# Reading a minibinder's interface with RecX

The target is regulatory protein RecX from Bacteroidota: MYKKALTPEQALQKLRHYCAYQERSHQEVREKLFQLGCPSRIHDELISALIQDDYLNEERFANAYAGGKWRAKHWGRIRIKLELQQRKVSAYCIRKALEQIDEEDYQKVLEAQAVKKYESLKQYQYIIRKKKTIDYLVGRGFEPTLVRSIVSKL

The starting binder, 66 residues long: DDDDDYDEDSLPFLYYSFRRRLRRLRGDDDDDDDDFDDDLDRFMRRFFSPRTTRRIRRAYRRFAAQ

Predicted complex (target, then binder):
Amino acid sequence: MYKKALTPEQALQKLRHYCAYQERSHQEVREKLFQLGCPSRIHDELISALIQDDYLNEERFANAYAGGKWRAKHWGRIRIKLELQQRKVSAYCIRKALEQIDEEDYQKVLEAQAVKKYESLKQYQYIIRKKKTIDYLVGRGFEPTLVRSIVSKL
Amino acid sequence: DDDDDYDEDSLPFLYYSFRRRLRRLRGDDDDDDDDFDDDLDRFMRRFFSPRTTRRIRRAYRRFAAQ
């Protein structure tokens, strides 16, 4: 049983709905095009049309992604950056997205997580408690130098 | 292939990320043994070049020694 191939116009309409539902990276749109069975030679044309009509905007995607992961999961900026890099987001868009995270809020949340983790480790000796607290925070994607500075005050 | 240059600040995070993944796969909490370090190196090499794996491990050792 053969599936009918979508015309470029039919594919474009499906992609418009896909992008309207939520912000998409360029990589997500390319993956959707493969799932729809579109020949690779028309992918750039369809992506360009989405960009021209403002259905697809990588800066909006990066901003929504970074803000969402920060607010919902409190991921550190290194983790957010690496996840955006894996999604082929440009260095410019990544930088802009990370800048929207308020630095004072970022440090307050990091300090609170450092204290909470440190207090949960009272069974360990001081040096080991600090090491485990550093490991935890770096593992969540917070900057190593900033983490070490904050944990040094505990 | 995705053997991109990673920022030096990212390398300790990558180490901890893959260490955590390997612990889940092995089903134990002890990562002090010699077999774990060898397993972690082999595990990371499935995702990174030998050069990048060495960079990640060196950055972790340097960070952990402070």

The target's site includes hydrophobic Ile78, Leu82, Val138 and Pro144, basic Arg79, Lys81 and Arg148, and acidic Asp135. The binder meets it through its opening loop, helix 1 and the end of helix 3. All structures and binding outcomes here are computed, not measured. Mutations are always in the binder, and each step is compared with the best design so far.

## Step 1

Phe13, in helix 1, packs against target Ile78, Arg79, Leu82 and Gly139 through Gly141; Leu14 touches target Leu82. How do Phe13Tyr and Leu14His affect the bound state?

Prediction: It is destabilised, and no reliable pose emerges. Both mutations add polarity near a hydrophobic patch, but neither can be blamed individually.

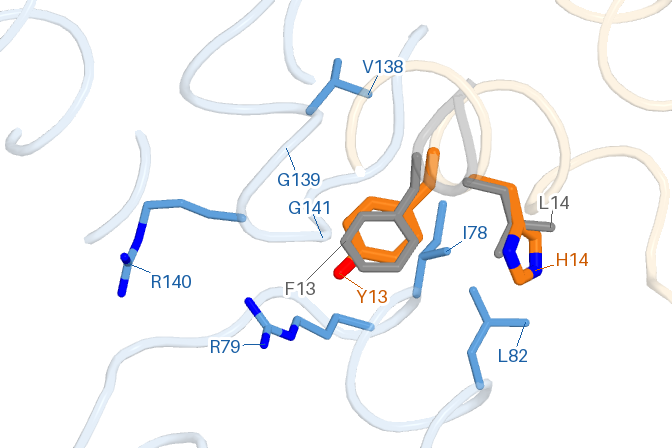
Phe13Tyr and Leu14His near target Ile78, Arg79 and Leu82, with old side chains gray, new ones orange and target residues blue. Throughout, dashed lines are the polar contacts of just the one model drawn; a bond that most other predictions lack is treated as absent in the text.

## Step 2

Loop residue Asp7 forms a salt bridge with target Lys81, while Phe13 sits among target Ile78, Arg79 and Leu82. Can I order Asp7Phe with Phe13Tyr without losing binding?

Prediction: Yes, binding should improve, and both carry forward. Phe7 lies against target Ile78, Lys81, Leu82 and Gln85. Tyr13 keeps most of the ring's packing and hydrogen-bonds to target Arg79. Either could explain the gain.

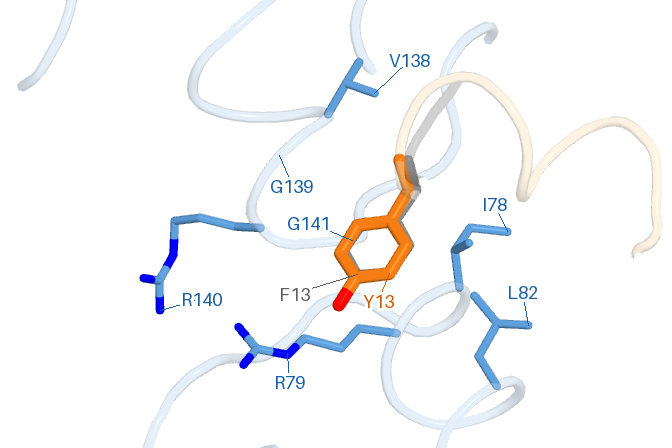
Phe13Tyr beside target Ile78, Arg79, Leu82 and Gly139.

## Step 3

Arg20, in helix 1, has no persistent target contact. Is Arg20Gln a downgrade?

Prediction: No, essentially a lateral move, so Arg20 stays. Glutamine finds no lasting partner either, suggesting that this position contributes little.

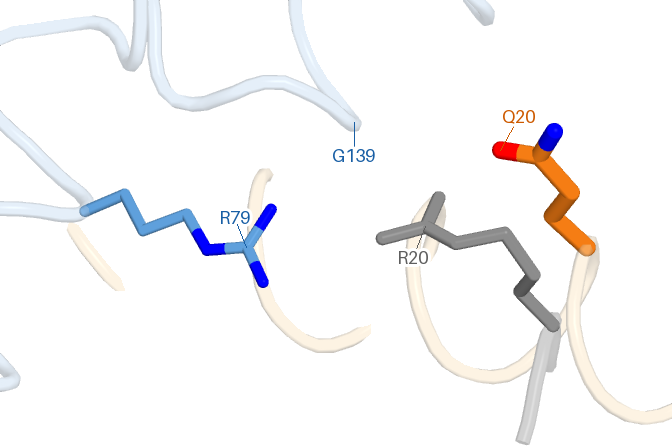
Arg20Gln near target Arg79 and Gly139.

## Step 4

Loop residue Tyr6 rests on target Leu82, and helix 1's Ser10 grazes target Ile78. What do Tyr6Asp and Ser10Leu do to the bound state?

Prediction: They strongly destabilise it, leaving the placement uncertain. Aspartate probably covers a hydrophobic surface poorly, and leucine may crowd a space that suits serine.

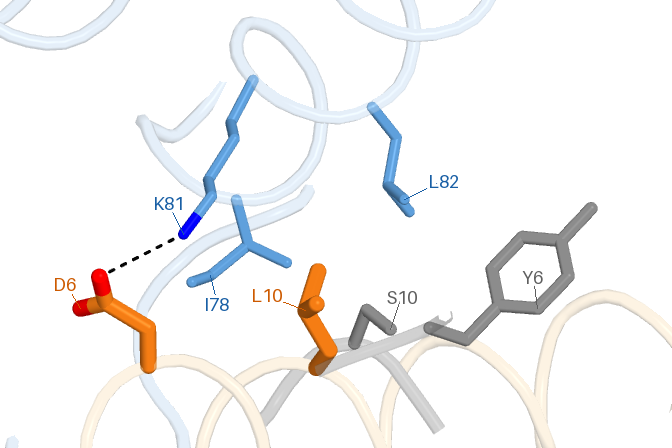
Tyr6Asp and Ser10Leu near target Ile78, Lys81 and Leu82.

## Step 5

Phe7 and Tyr13 both press on target Ile78 and Leu82, and Tyr13 hydrogen-bonds to target Arg79. Is Phe7Ala with Tyr13Leu safe to order?

Prediction: No, binding likely drops sharply. The model cannot settle on a pose, perhaps because removing both rings sacrifices too much packing.

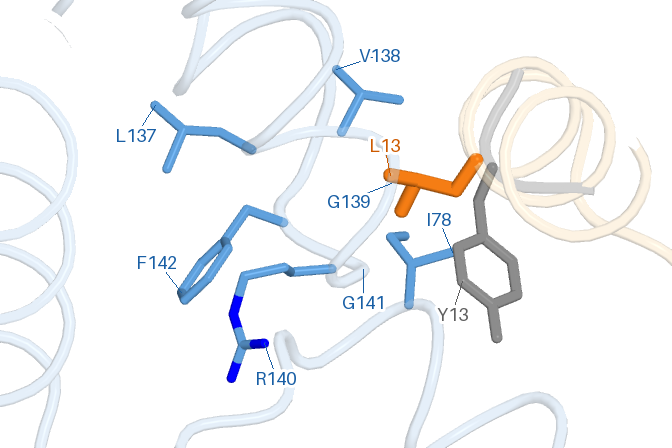
Tyr13Leu, overlaid on the earlier pose, near target Ile78, Val138 and Gly141.

## Step 6

In helix 1, Tyr16 packs on target Val138 and Asp135, hydrogen-bonding to the latter; Arg20 lacks a stable partner. Should Tyr16Lys with Arg20Asn count as a downgrade?

Prediction: Yes, a large one, with no dependable pose. Given step 3, losing Tyr16 is the likelier cause: lysine could pair with aspartate but offers no flat packing surface.

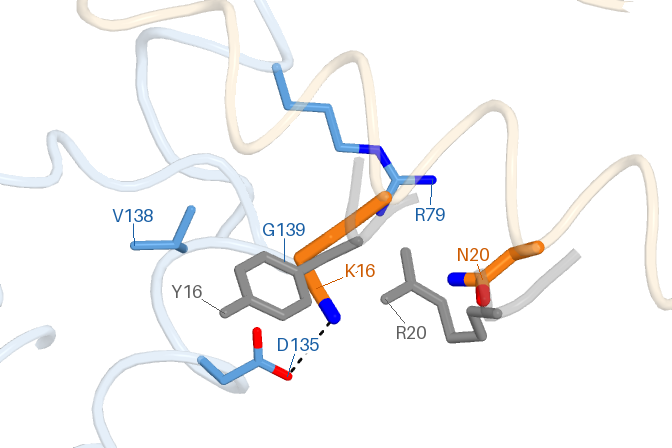
Tyr16Lys and Arg20Asn near target Arg79, Asp135 and Val138.

## Step 7

Asp9, in helix 1, contacts target Pro144, and helix 3's Tyr60 brushes target Lys131. How does the bound state respond to Asp9Glu and Tyr60Phe?

Prediction: It is greatly destabilised and its geometry becomes uncertain. The contacts do not explain why such conservative mutations cost so much.

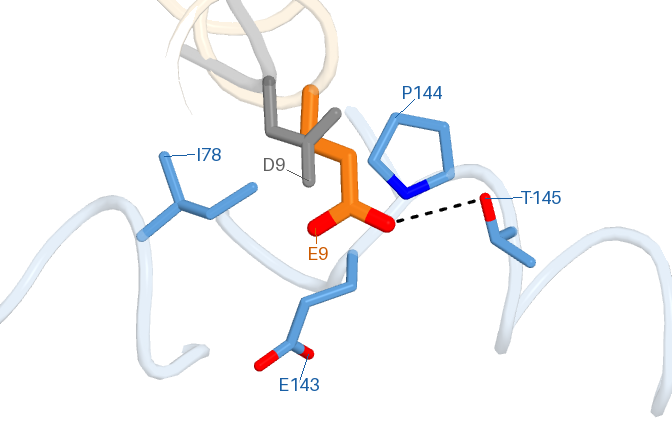
Asp9Glu near target Ile78, Glu143 and Pro144.

## Step 8

Asp9 touches target Pro144, while the terminal Gln66 packs on target Arg148 and hydrogen-bonds to it through backbone and side chain. Can I order Asp9Gln with Gln66Ile without worry?

Prediction: No, binding should fall steeply, and no convincing pose remains. Isoleucine's side chain cannot hydrogen-bond, though losing the charge at position 9 may also matter.

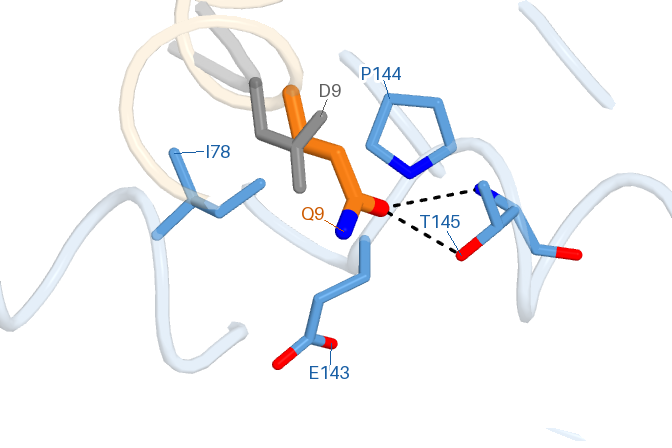
Asp9Gln near target Ile78, Glu143 and Pro144.

## Step 9

Pro12, early in helix 1, sits against target Pro144. Is Pro12Ile a downgrade?

Prediction: No, an upgrade, and it carries forward. Ile12 still packs on target Pro144; its branched hydrophobic side chain may fit better, or removing proline may relax the helix. Nearby, Tyr6 shifts from target Leu82 to Ile78 and Lys81, which Phe7 releases, and Asp9 reaches target Ile78.

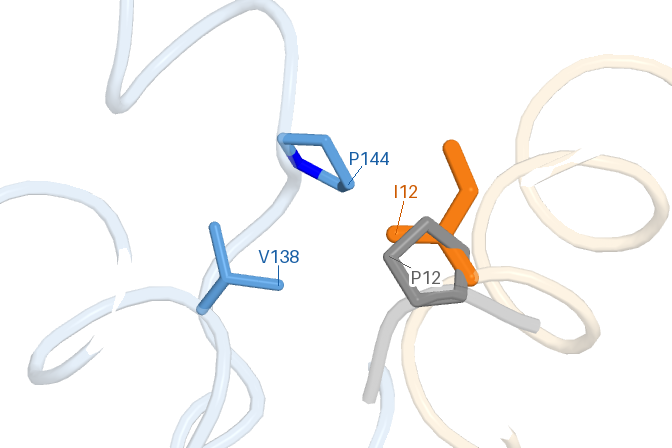
Pro12Ile beside target Val138 and Pro144.

## Step 10

Ile12 contacts target Pro144. Arg19, in helix 1, forms a salt bridge with target Asp135 but lies near the like-charged target Lys131. How would you characterise the effect of Ile12Thr and Arg19Val on the bound state?

Prediction: It is destabilised. Thr12 still touches target Pro144, while Val19 has no lasting contact. A more polar position 12, the missing bridge or the weak helix preference of both newcomers could be responsible.

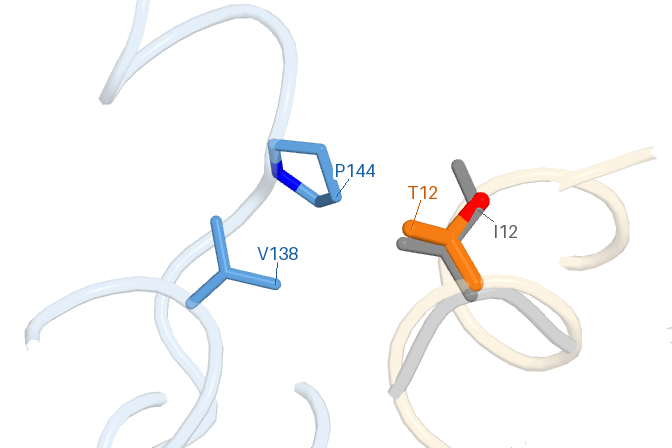
Ile12Thr beside target Val138 and Pro144.

## Step 11

Leu14 packs on target Leu82. Arg20 now hydrogen-bonds to the backbone of target Gly139, close to positively charged target Arg79. Can I order Leu14His with Arg20Gln and keep binding?

Prediction: Yes, binding should hold steady, but neither is adopted. His14 only skims target Leu82, and Gln20 hydrogen-bonds to target Asp135. Tyr13 and Tyr16 lose their hydrogen bonds while Arg19 escapes target Lys131, so gains and losses may cancel.

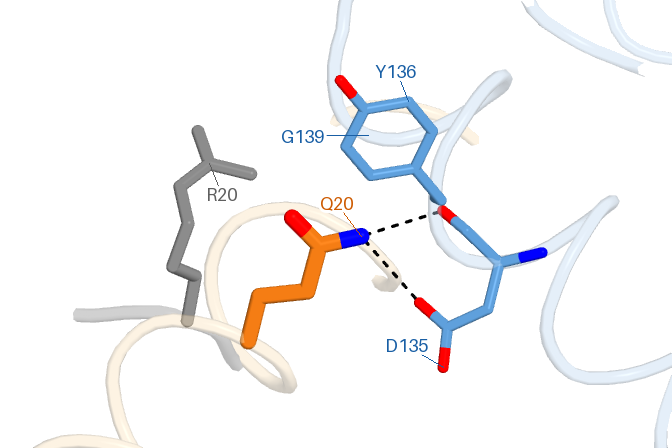
Arg20Gln near target Asp135, Tyr136 and Gly139.

## Step 12

Phe7 no longer holds a steady contact, and Leu14 rests on target Leu82. Should Phe7Asp with Leu14His be considered a downgrade?

Prediction: No, an upgrade; both carry forward. Asp7 restores the salt bridge to target Lys81, plausibly a better use of an idle position. His14 packs on target Leu82, and Tyr6 returns there. This design differs from step 1's only by Ile12, showing how much context matters.

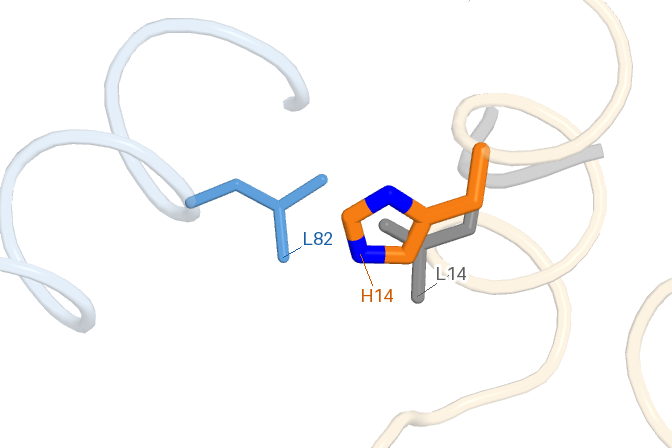
Leu14His beside target Leu82.

## Step 13

Asp9 touches target Ile78 and Pro144; Arg19 pairs with target Asp135 near target Lys131. What is the impact of Asp9Glu and Arg19Ala on the bound state?

Prediction: It is stabilised, and both are kept. The longer Glu9 also reaches target Glu143. Ala19 makes no lasting contact, but binder Arg23 takes over the bridge to target Asp135, perhaps preserving attraction with less repulsion. The gain comes despite Tyr13 and Tyr16 losing their hydrogen bonds and His14 its packing.

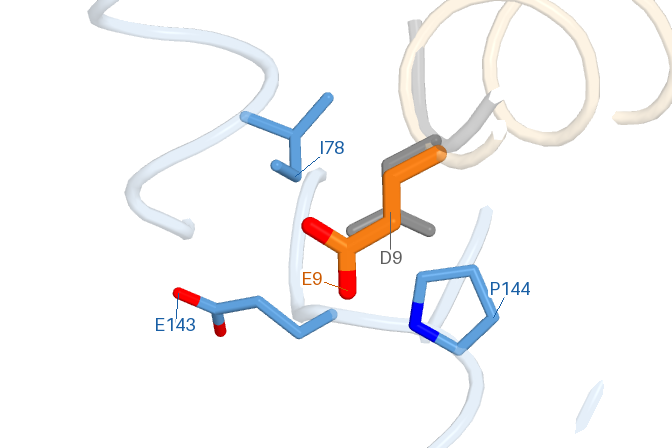
Asp9Glu beside target Ile78, Glu143 and Pro144.

## Step 14

Asp7 pairs with target Lys81, and Ile12 packs on target Pro144. Can I order Asp7Gln with Ile12Met without losing binding?

Prediction: No, a large drop is likely, with no trustworthy pose. Glutamine forfeits the salt bridge, and flexible methionine may fit less snugly; their effects cannot be separated.

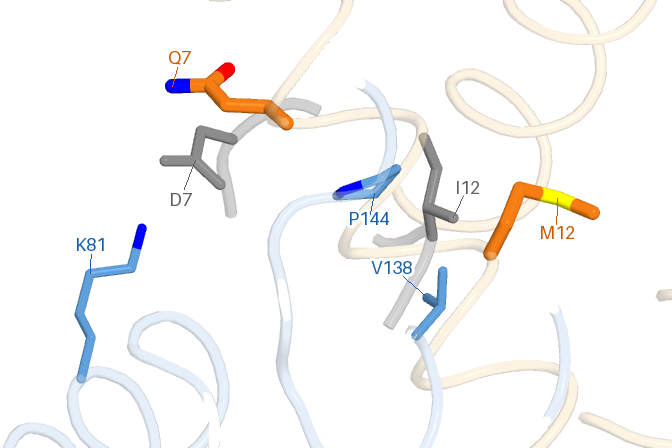
Asp7Gln and Ile12Met, overlaid on the earlier pose, near target Lys81, Val138 and Pro144.

## Step 15

Glu9 contacts target Ile78, Glu143 and Pro144; Tyr13 lies against target Ile78, Arg79, Leu82, Gly139 and Gly141. Is Glu9Arg with Tyr13His a downgrade?

Prediction: Yes, a severe one, and the binder's placement is unresolved. Histidine's smaller, more polar ring may fill this site poorly, and charge reversal at position 9 could add to the cost.

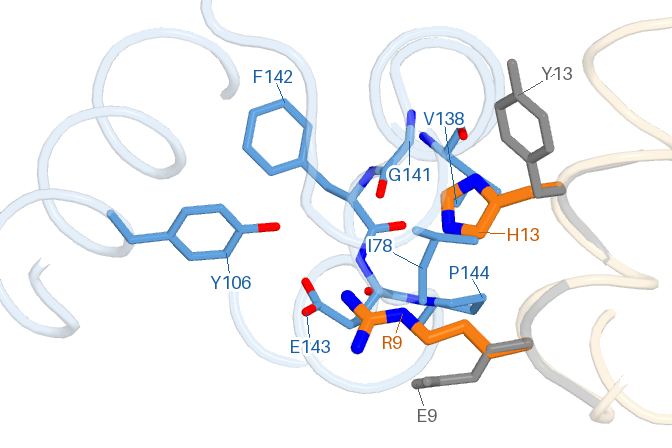
Glu9Arg and Tyr13His, overlaid on the earlier pose, near target Ile78, Gly141, Glu143 and Pro144.

## Step 16

Arg20 lightly touches target Tyr136, Gly139 and Arg140, while helix 2's Asp37 has no regular target contact. How do Arg20Lys and Asp37Glu affect the bound state?

Prediction: It is essentially unaltered, and neither is kept. Neither new residue holds a contact, consistent with charge-preserving swaps at peripheral positions.

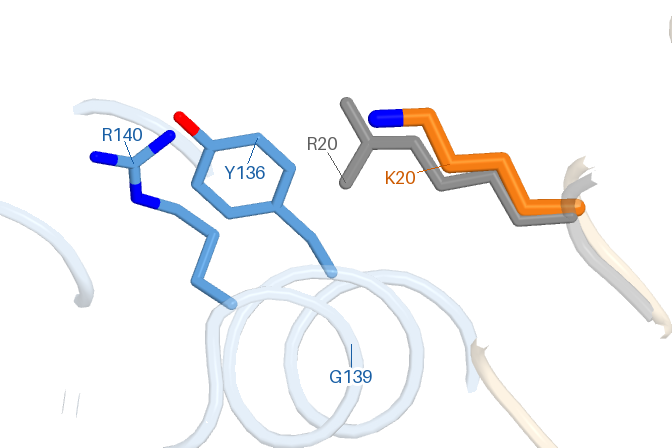
Arg20Lys near target Tyr136, Gly139 and Arg140.

## What RecX wants from a binder

The best design overall comes from step 13: DDDDDYDEESLIYHYYSFARRLRRLRGDDDDDDDDFDDDLDRFMRRFFSPRTTRRIRRAYRRFAAQ

It carries Asp9Glu, Pro12Ile, Phe13Tyr, Leu14His and Arg19Ala. Its modelled interface is confident, and its predicted binding is far better than the starting binder's.

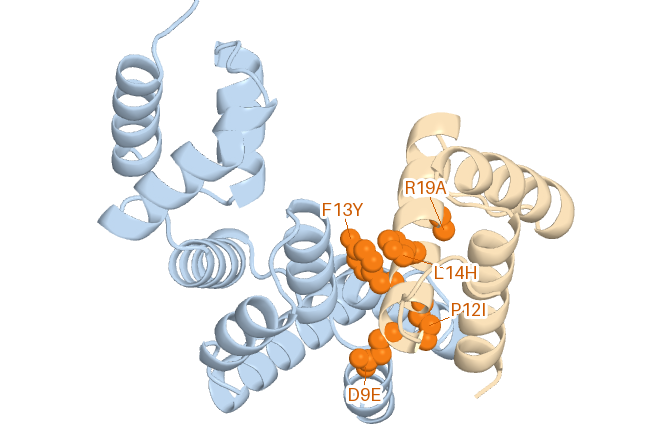
The final complex, with the target pale blue, the binder pale orange and side chains differing from the start as orange spheres.

The predictions favor aromatic packing: Tyr13 among target Ile78, Arg79 and Leu82, Tyr6 on target Leu82, and Tyr16 on target Asp135 and Val138. They favor branched, hydrophobic Ile12 against target Pro144, the only gain traced to a single mutation, with acidic Glu9 alongside.

Around this core, Asp7 and small, polar Ser10 engage target Lys81, and Arg23 pairs with target Asp135. Phe63, never varied, packs on target Ile134, Pro144 and Arg148, while Gln66 hydrogen-bonds to that arginine. Positions 14, 19 and 20 tolerate some change, depending on context.

The predictions discourage replacing the interface tyrosines with smaller or charged residues, enlarging Ser10, exchanging Ile12 for threonine or methionine, removing position 9's negative charge, or making position 66 hydrophobic. Each warning rests on paired mutations, so individual blame remains an inference.